# Antibody Fv variants against an integrase

The target is an integrase from Pseudomonadota, possibly a single domain of it.

Target sequence: MNIEILLKRSVPGAKKTVEDHIARGQRIAEAIQKNFNISEPWQWQAKHLRWMLQGWANKFSLATQKDYWRTARVLASALDHWPDWEPYLRGQWSPHGVGGRPAKLARGRTDKSKD

Starting Fv, numbered sequentially along each chain: VH: EVQLVESGGGLVQPGGSLRLSCAASGFTFDDPPIHWVRQAPGKGLEWVASISPESSYAYYADSVKGRFTISADTSKNTAYLQMNSLRAEDTAVYYCARKGDPPYSDKLRRKEYWGQGTLVTVSS VL: DIQMTQSPSSLSASVGDRVTITCRASQSIGNNLAWYQQKPGKAPKLLIYSASNLGSGVPSRFSGSRSGTDFTLTISSLQPEDFATYYCQQRYSTPLTFGQGTKVEIK

None of these binders was made or tested, and all structures and binding effects are computed predictions.

1. Binding-wise, the light-chain Leu96Tyr variant was predicted to be severely impaired relative to the starting design, the first running best. Leu96, in CDR-L3, had rested against target Pro83. Tyrosine gave no reliable binding geometry, so crowding by its ring is only a possible explanation.

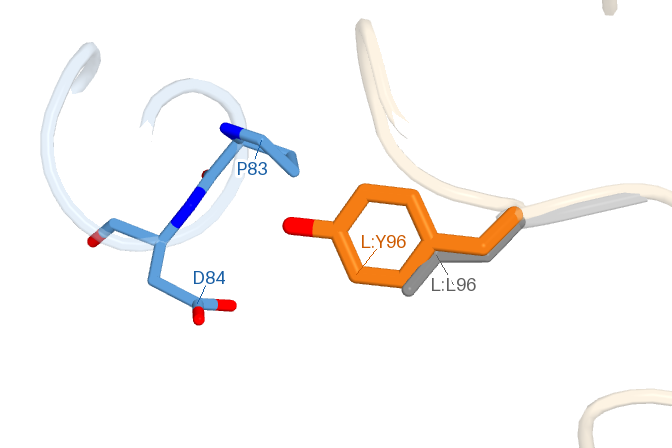
Light-chain Leu96Tyr overlaid on the earlier pose near target Pro83 and Asp84, with the old side chain gray, the new one orange and target residues blue. In every panel, a dashed line is a polar contact in that particular model; the description keeps to bonds found in a majority of the models.

2. Light-chain Leu96Phe was assessed next, and its predicted binding was weaker than that of the running best. Again the complex could not be placed reliably. Since phenylalanine lacks tyrosine's hydroxyl, the ring itself probably fitted poorly beside target Pro83.

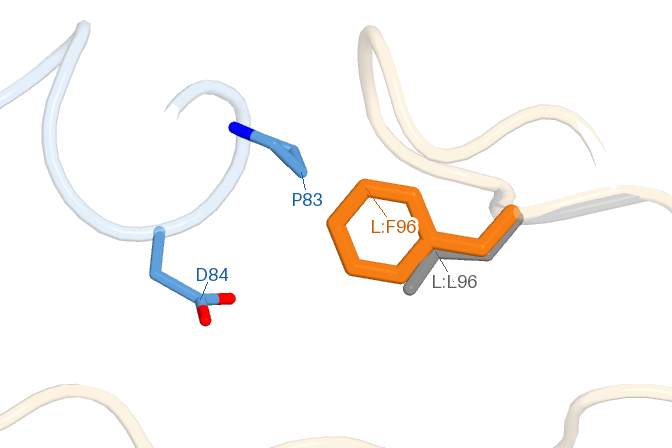
Light-chain Leu96Phe overlaid on the earlier pose near target Pro83 and Asp84.

3. With heavy-chain Phe27His and light-chain Asn31Tyr in place, the binder was predicted to outperform the running best. In CDR-L1, Asn31 had hydrogen-bonded to the backbone of target Ser10, whereas tyrosine lay along Ser10, Val11 and Pro12. Neither residue at heavy-chain 27 kept a target contact. The ring's broader surface was the likelier cause, though it was not tested alone. Both mutations were carried forward.

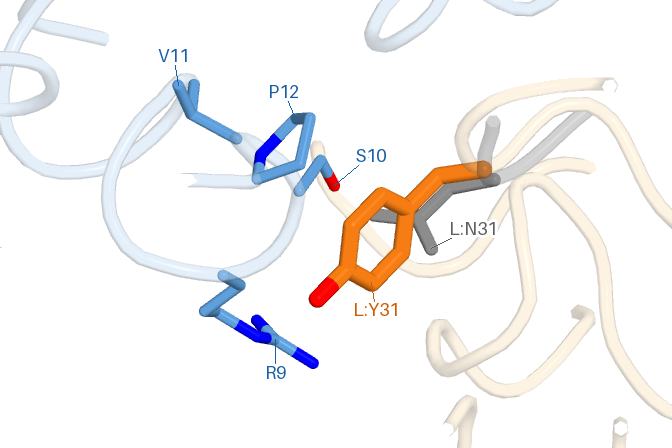
Light-chain Asn31Tyr with target Arg9, Ser10, Val11 and Pro12.

4. Light-chain Leu96Phe, on this new background, made a far weaker predicted hit than the running best. Phenylalanine touched target Pro83 as leucine had, but the Fv moved, bringing heavy-chain Tyr60 against target Ser113. Keeping a contact was evidently not enough, and the site seemed to prefer the smaller, more flexible leucine.

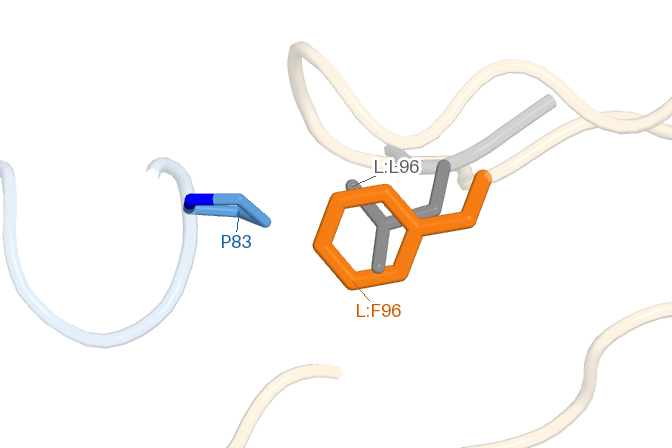
Light-chain Leu96Phe with target Pro83.

5. When the binder took on heavy-chain Arg109Ser and Arg110Ser, the result was a predicted loss of binding. In CDR-H3, Arg109 had made no lasting contact, but Arg110 had lain against target Trp42 and hydrogen-bonded to the Leu79 backbone. Neither serine engaged the target. Losing Arg110's reach probably mattered more, and a new salt bridge from heavy-chain Lys99 to target Asp80 did not compensate.

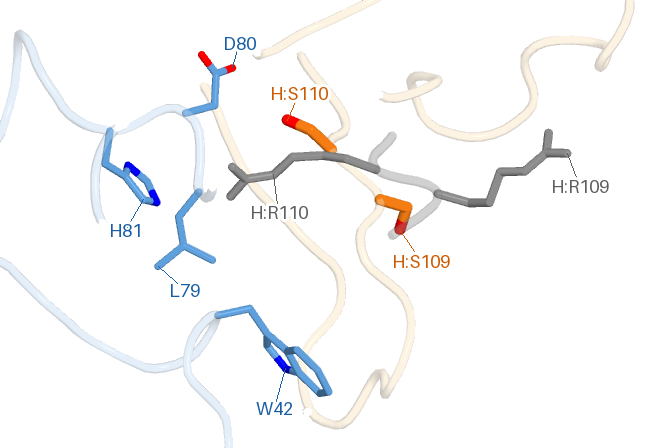
Heavy-chain Arg109Ser and Arg110Ser with target Trp42, Leu79, Asp80 and His81.

6. In predicted binding, the heavy-chain Lys99Gln variant was greatly impaired. This CDR-H3 lysine had sat against target Asp80, and glutamine left no dependable model of the complex. A shorter, neutral side chain plausibly suited this acidic surface less well.

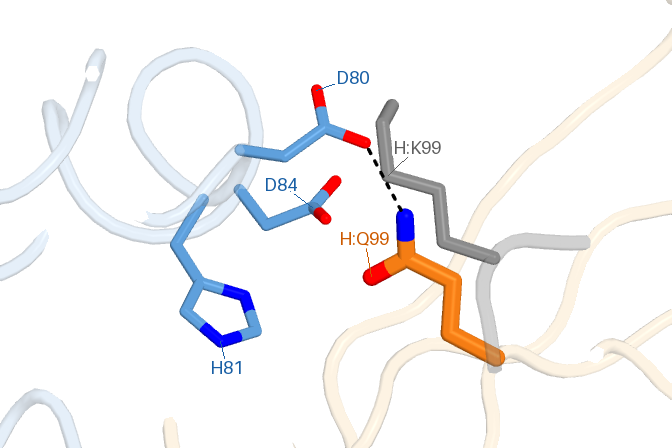
Heavy-chain Lys99Gln with target Asp80, His81 and Asp84.

7. For heavy-chain Ala58Met, predicted binding was on par with that of the running best. Alanine, in CDR-H2, had stayed clear of the target, while methionine reached target Arg109 as the Fv repositioned. The added contact brought no evident benefit, and the mutation was not kept.

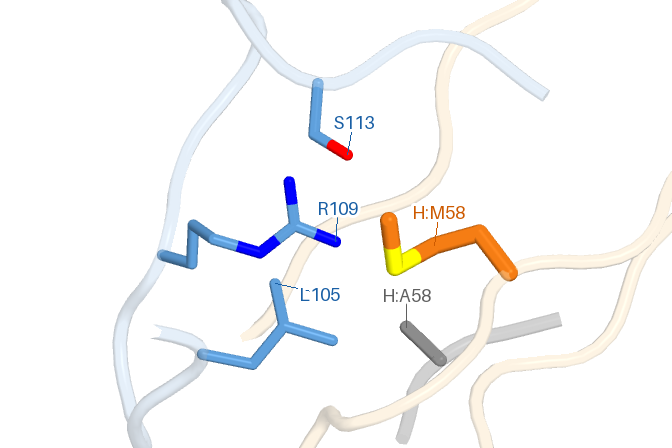
Heavy-chain Ala58Met with target Leu105, Arg109 and Ser113.

8. Carrying heavy-chain Glu54Trp and light-chain Ser50Pro, the binder underperformed the running best in the prediction. Glu54 had touched target Gln45 and Ala46 and hydrogen-bonded to the Ala46 backbone, but tryptophan kept only the Ala46 packing. In CDR-L2, proline, which cannot donate a hydrogen bond, exchanged serine's bond to the target Ser77 backbone for contact with Ser10. Either lost bond could have contributed.

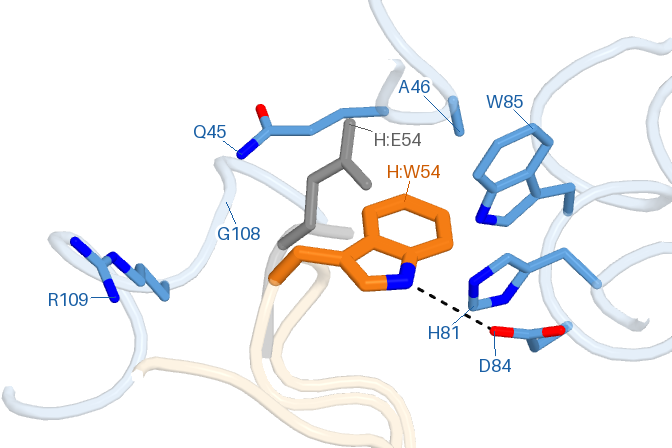
Heavy-chain Glu54Trp with target residues including Gln45 and Ala46.

9. The binder with heavy-chain Ser52Ala and Tyr104Phe was a predicted hit comparable to the running best. Alanine, in CDR-H2, settled against target Asp84, which serine had only grazed. In CDR-H3, phenylalanine brushed target Trp42, where tyrosine had made no stable contact. Neither hydroxyl appeared important, and neither mutation was retained.

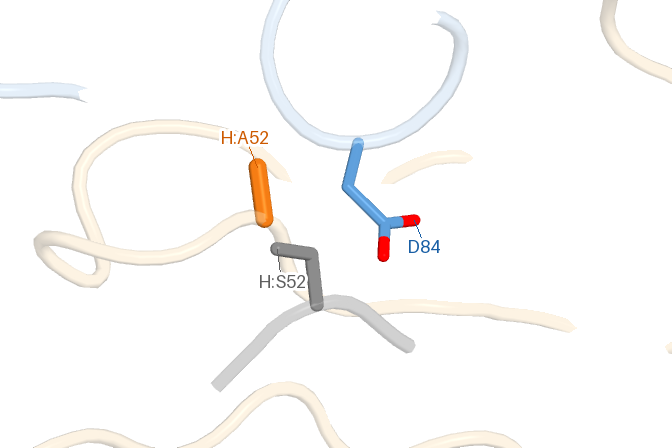
Heavy-chain Ser52Ala with target Asp84.

10. Adopting light-chain Thr94Tyr brought a predicted improvement in binding. Threonine, in CDR-L3, had not engaged the target, whereas tyrosine lay against target Pro83 and hydrogen-bonded to Asp84. Its ring and hydroxyl likely suited a proline next to a carboxylate. The Fv also shifted, bringing heavy-chain Leu108 to target Ile5. This variant became the running best.

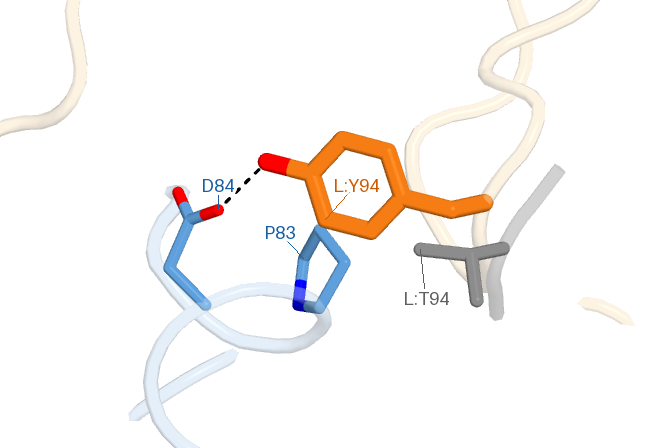
Light-chain Thr94Tyr with target Pro83 and Asp84.

11. As for binding, the variant with light-chain Tyr31Phe and Ser50Asp was predicted to be badly impaired. Phenylalanine kept tyrosine's contacts and added target Ser77 and Ala78. Aspartate lost serine's hydrogen bonds to the backbone of those two residues and placed a negative charge near target Asp80. Repulsion was the more plausible cause, although the mutations were not separated and several CDR-H3 contacts also disappeared.

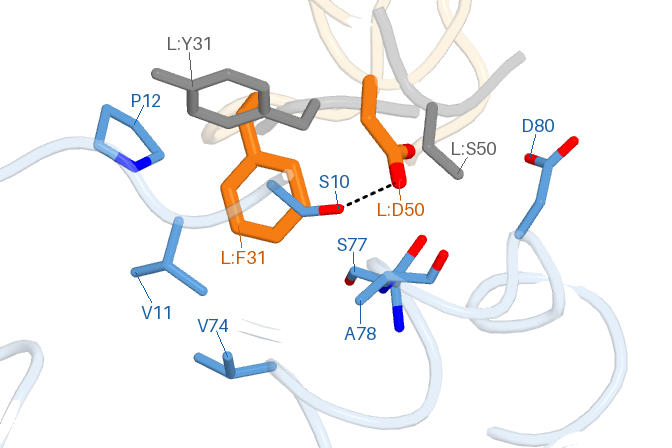
Light-chain Tyr31Phe and Ser50Asp with target residues including Ser10, Pro12, Ser77, Ala78 and Asp80.

12. Heavy-chain Ser52Ala was then assessed alone, and its predicted binding was level with that of the running best. Serine had been out of contact, while alanine met target Pro87 and Tyr88 in an altered orientation. CDR-H3 lost contacts with target Trp42 and Ile5, perhaps cancelling the gain. The mutation was not kept.

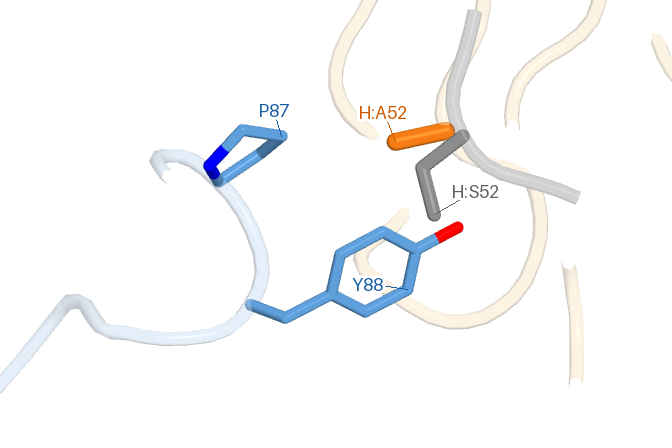
Heavy-chain Ser52Ala with target Pro87 and Tyr88, the old binder overlaid on the new pose.

13. With light-chain Asn32Leu and Ser52Trp in place, the binder was predicted to fall short of the running best. Leucine preserved asparagine's packing against target Ser77 and Trp82 but lost its hydrogen bond to Ser77. Tryptophan retained serine's bond to the target Arg9 backbone and added contact with Pro12. The missing Ser77 bond may explain the decline, though tryptophan's bulk could also have contributed.

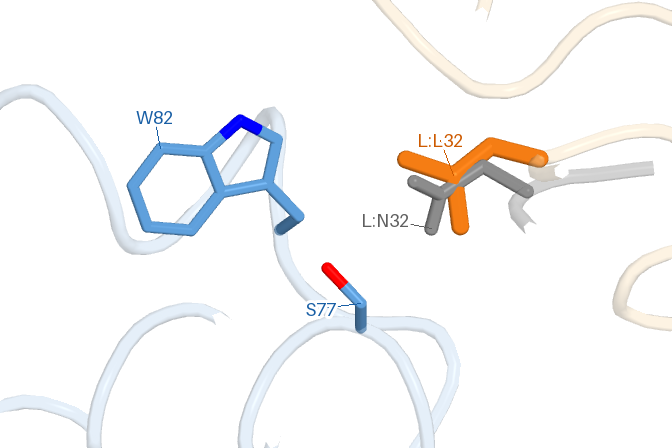
Light-chain Asn32Leu with target Ser77 and Trp82.

14. Heavy-chain Ser52Ala together with Ser55Val gave a stronger predicted hit than the running best. Neither CDR-H2 serine had held a contact, but both replacements nestled against target Pro87 and Tyr88. As the Fv moved, heavy-chain His35 gained a hydrogen bond to target Asp84. Since Ser52Ala alone had been neutral, valine apparently made the difference, perhaps with alanine's help, by covering these rings with nonpolar surface. Both mutations were carried forward.

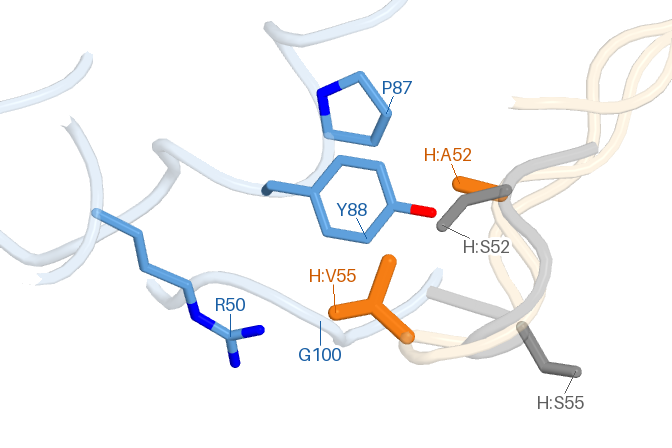
Heavy-chain Ser52Ala and Ser55Val with target residues including Pro87 and Tyr88, the old binder overlaid on the new pose.

15. Adding heavy-chain Pro32Asn and Leu108Gly resulted in improved predicted binding. In CDR-H1, proline had made no contact, while Asn32 hydrogen-bonded through its backbone to target Tyr88, perhaps using the amide hydrogen that proline lacks. Glycine gave up leucine's contact with target Trp42 and only skimmed Gln43, while heavy-chain Arg110 moved against target Trp42 and His81. Either mutation might have driven the gain, and both were kept.

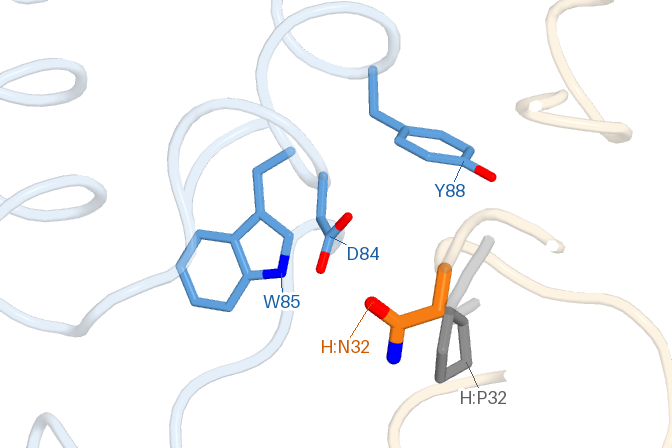
Heavy-chain Pro32Asn with target Asp84, Trp85 and Tyr88.

16. Binding-wise, the variant with heavy-chain Pro103Arg and light-chain Tyr94Arg was predicted to be essentially unchanged. Heavy-chain 103 stayed marginal, grazing target Gln45 instead of Gln43. Light-chain Arg94 traded tyrosine's packing against target Pro83 for a hydrogen bond to its backbone and a salt bridge with Glu86, but approached the like-charged Arg90. These effects may have balanced, and neither mutation was kept.

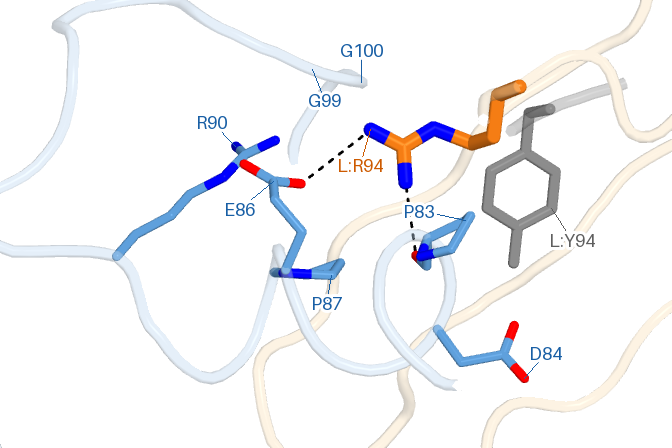
Light-chain Tyr94Arg with target residues including Pro83, Glu86 and Arg90.

The best design overall was variant 15, with a confidently modelled interface and far better predicted binding than the start. It carried heavy-chain Phe27His, Pro32Asn, Ser52Ala, Ser55Val and Leu108Gly, and light-chain Asn31Tyr and Thr94Tyr.

Final Fv: VH: EVQLVESGGGLVQPGGSLRLSCAASGHTFDDNPIHWVRQAPGKGLEWVASIAPEVSYAYYADSVKGRFTISADTSKNTAYLQMNSLRAEDTAVYYCARKGDPPYSDKGRRKEYWGQGTLVTVSS VL: DIQMTQSPSSLSASVGDRVTITCRASQSIGYNLAWYQQKPGKAPKLLIYSASNLGSGVPSRFSGSRSGTDFTLTISSLQPEDFATYYCQQRYSYPLTFGQGTKVEIK

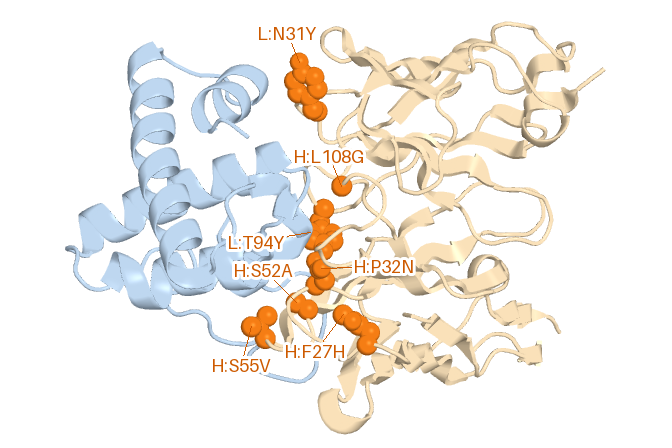
The final complex, with the target pale blue, the binder pale orange and side chains that differ from the start as orange spheres.

The predictions favor a binder centered on the target's stretch from Ser77 to Tyr88. Its acidic residues suit positive partners: in the final model, light-chain Arg91 paired with target Asp80 and heavy-chain Lys99 with target Asp84, while heavy-chain Arg110 reached target Trp42, Leu79 and His81. Target Pro87 and Tyr88 suit small nonpolar side chains at heavy-chain 52 and 55, with a backbone hydrogen bond from heavy-chain 32. Target Pro83 suits leucine at light-chain 96 and a long side chain such as tyrosine at light-chain 94. Less certainly, the predictions favor tyrosine at light-chain 31 near target Arg9, and small hydrogen-bonding residues at light-chain 32 and 50 near target Ser77 and Asp80.

They disfavor aromatic rings at light-chain 96 and loss of the lysine at heavy-chain 99. Paired mutations also argue against shortening heavy-chain Arg110, placing negative charge near target Asp80, or trading hydrogen bonds for hydrophobic bulk.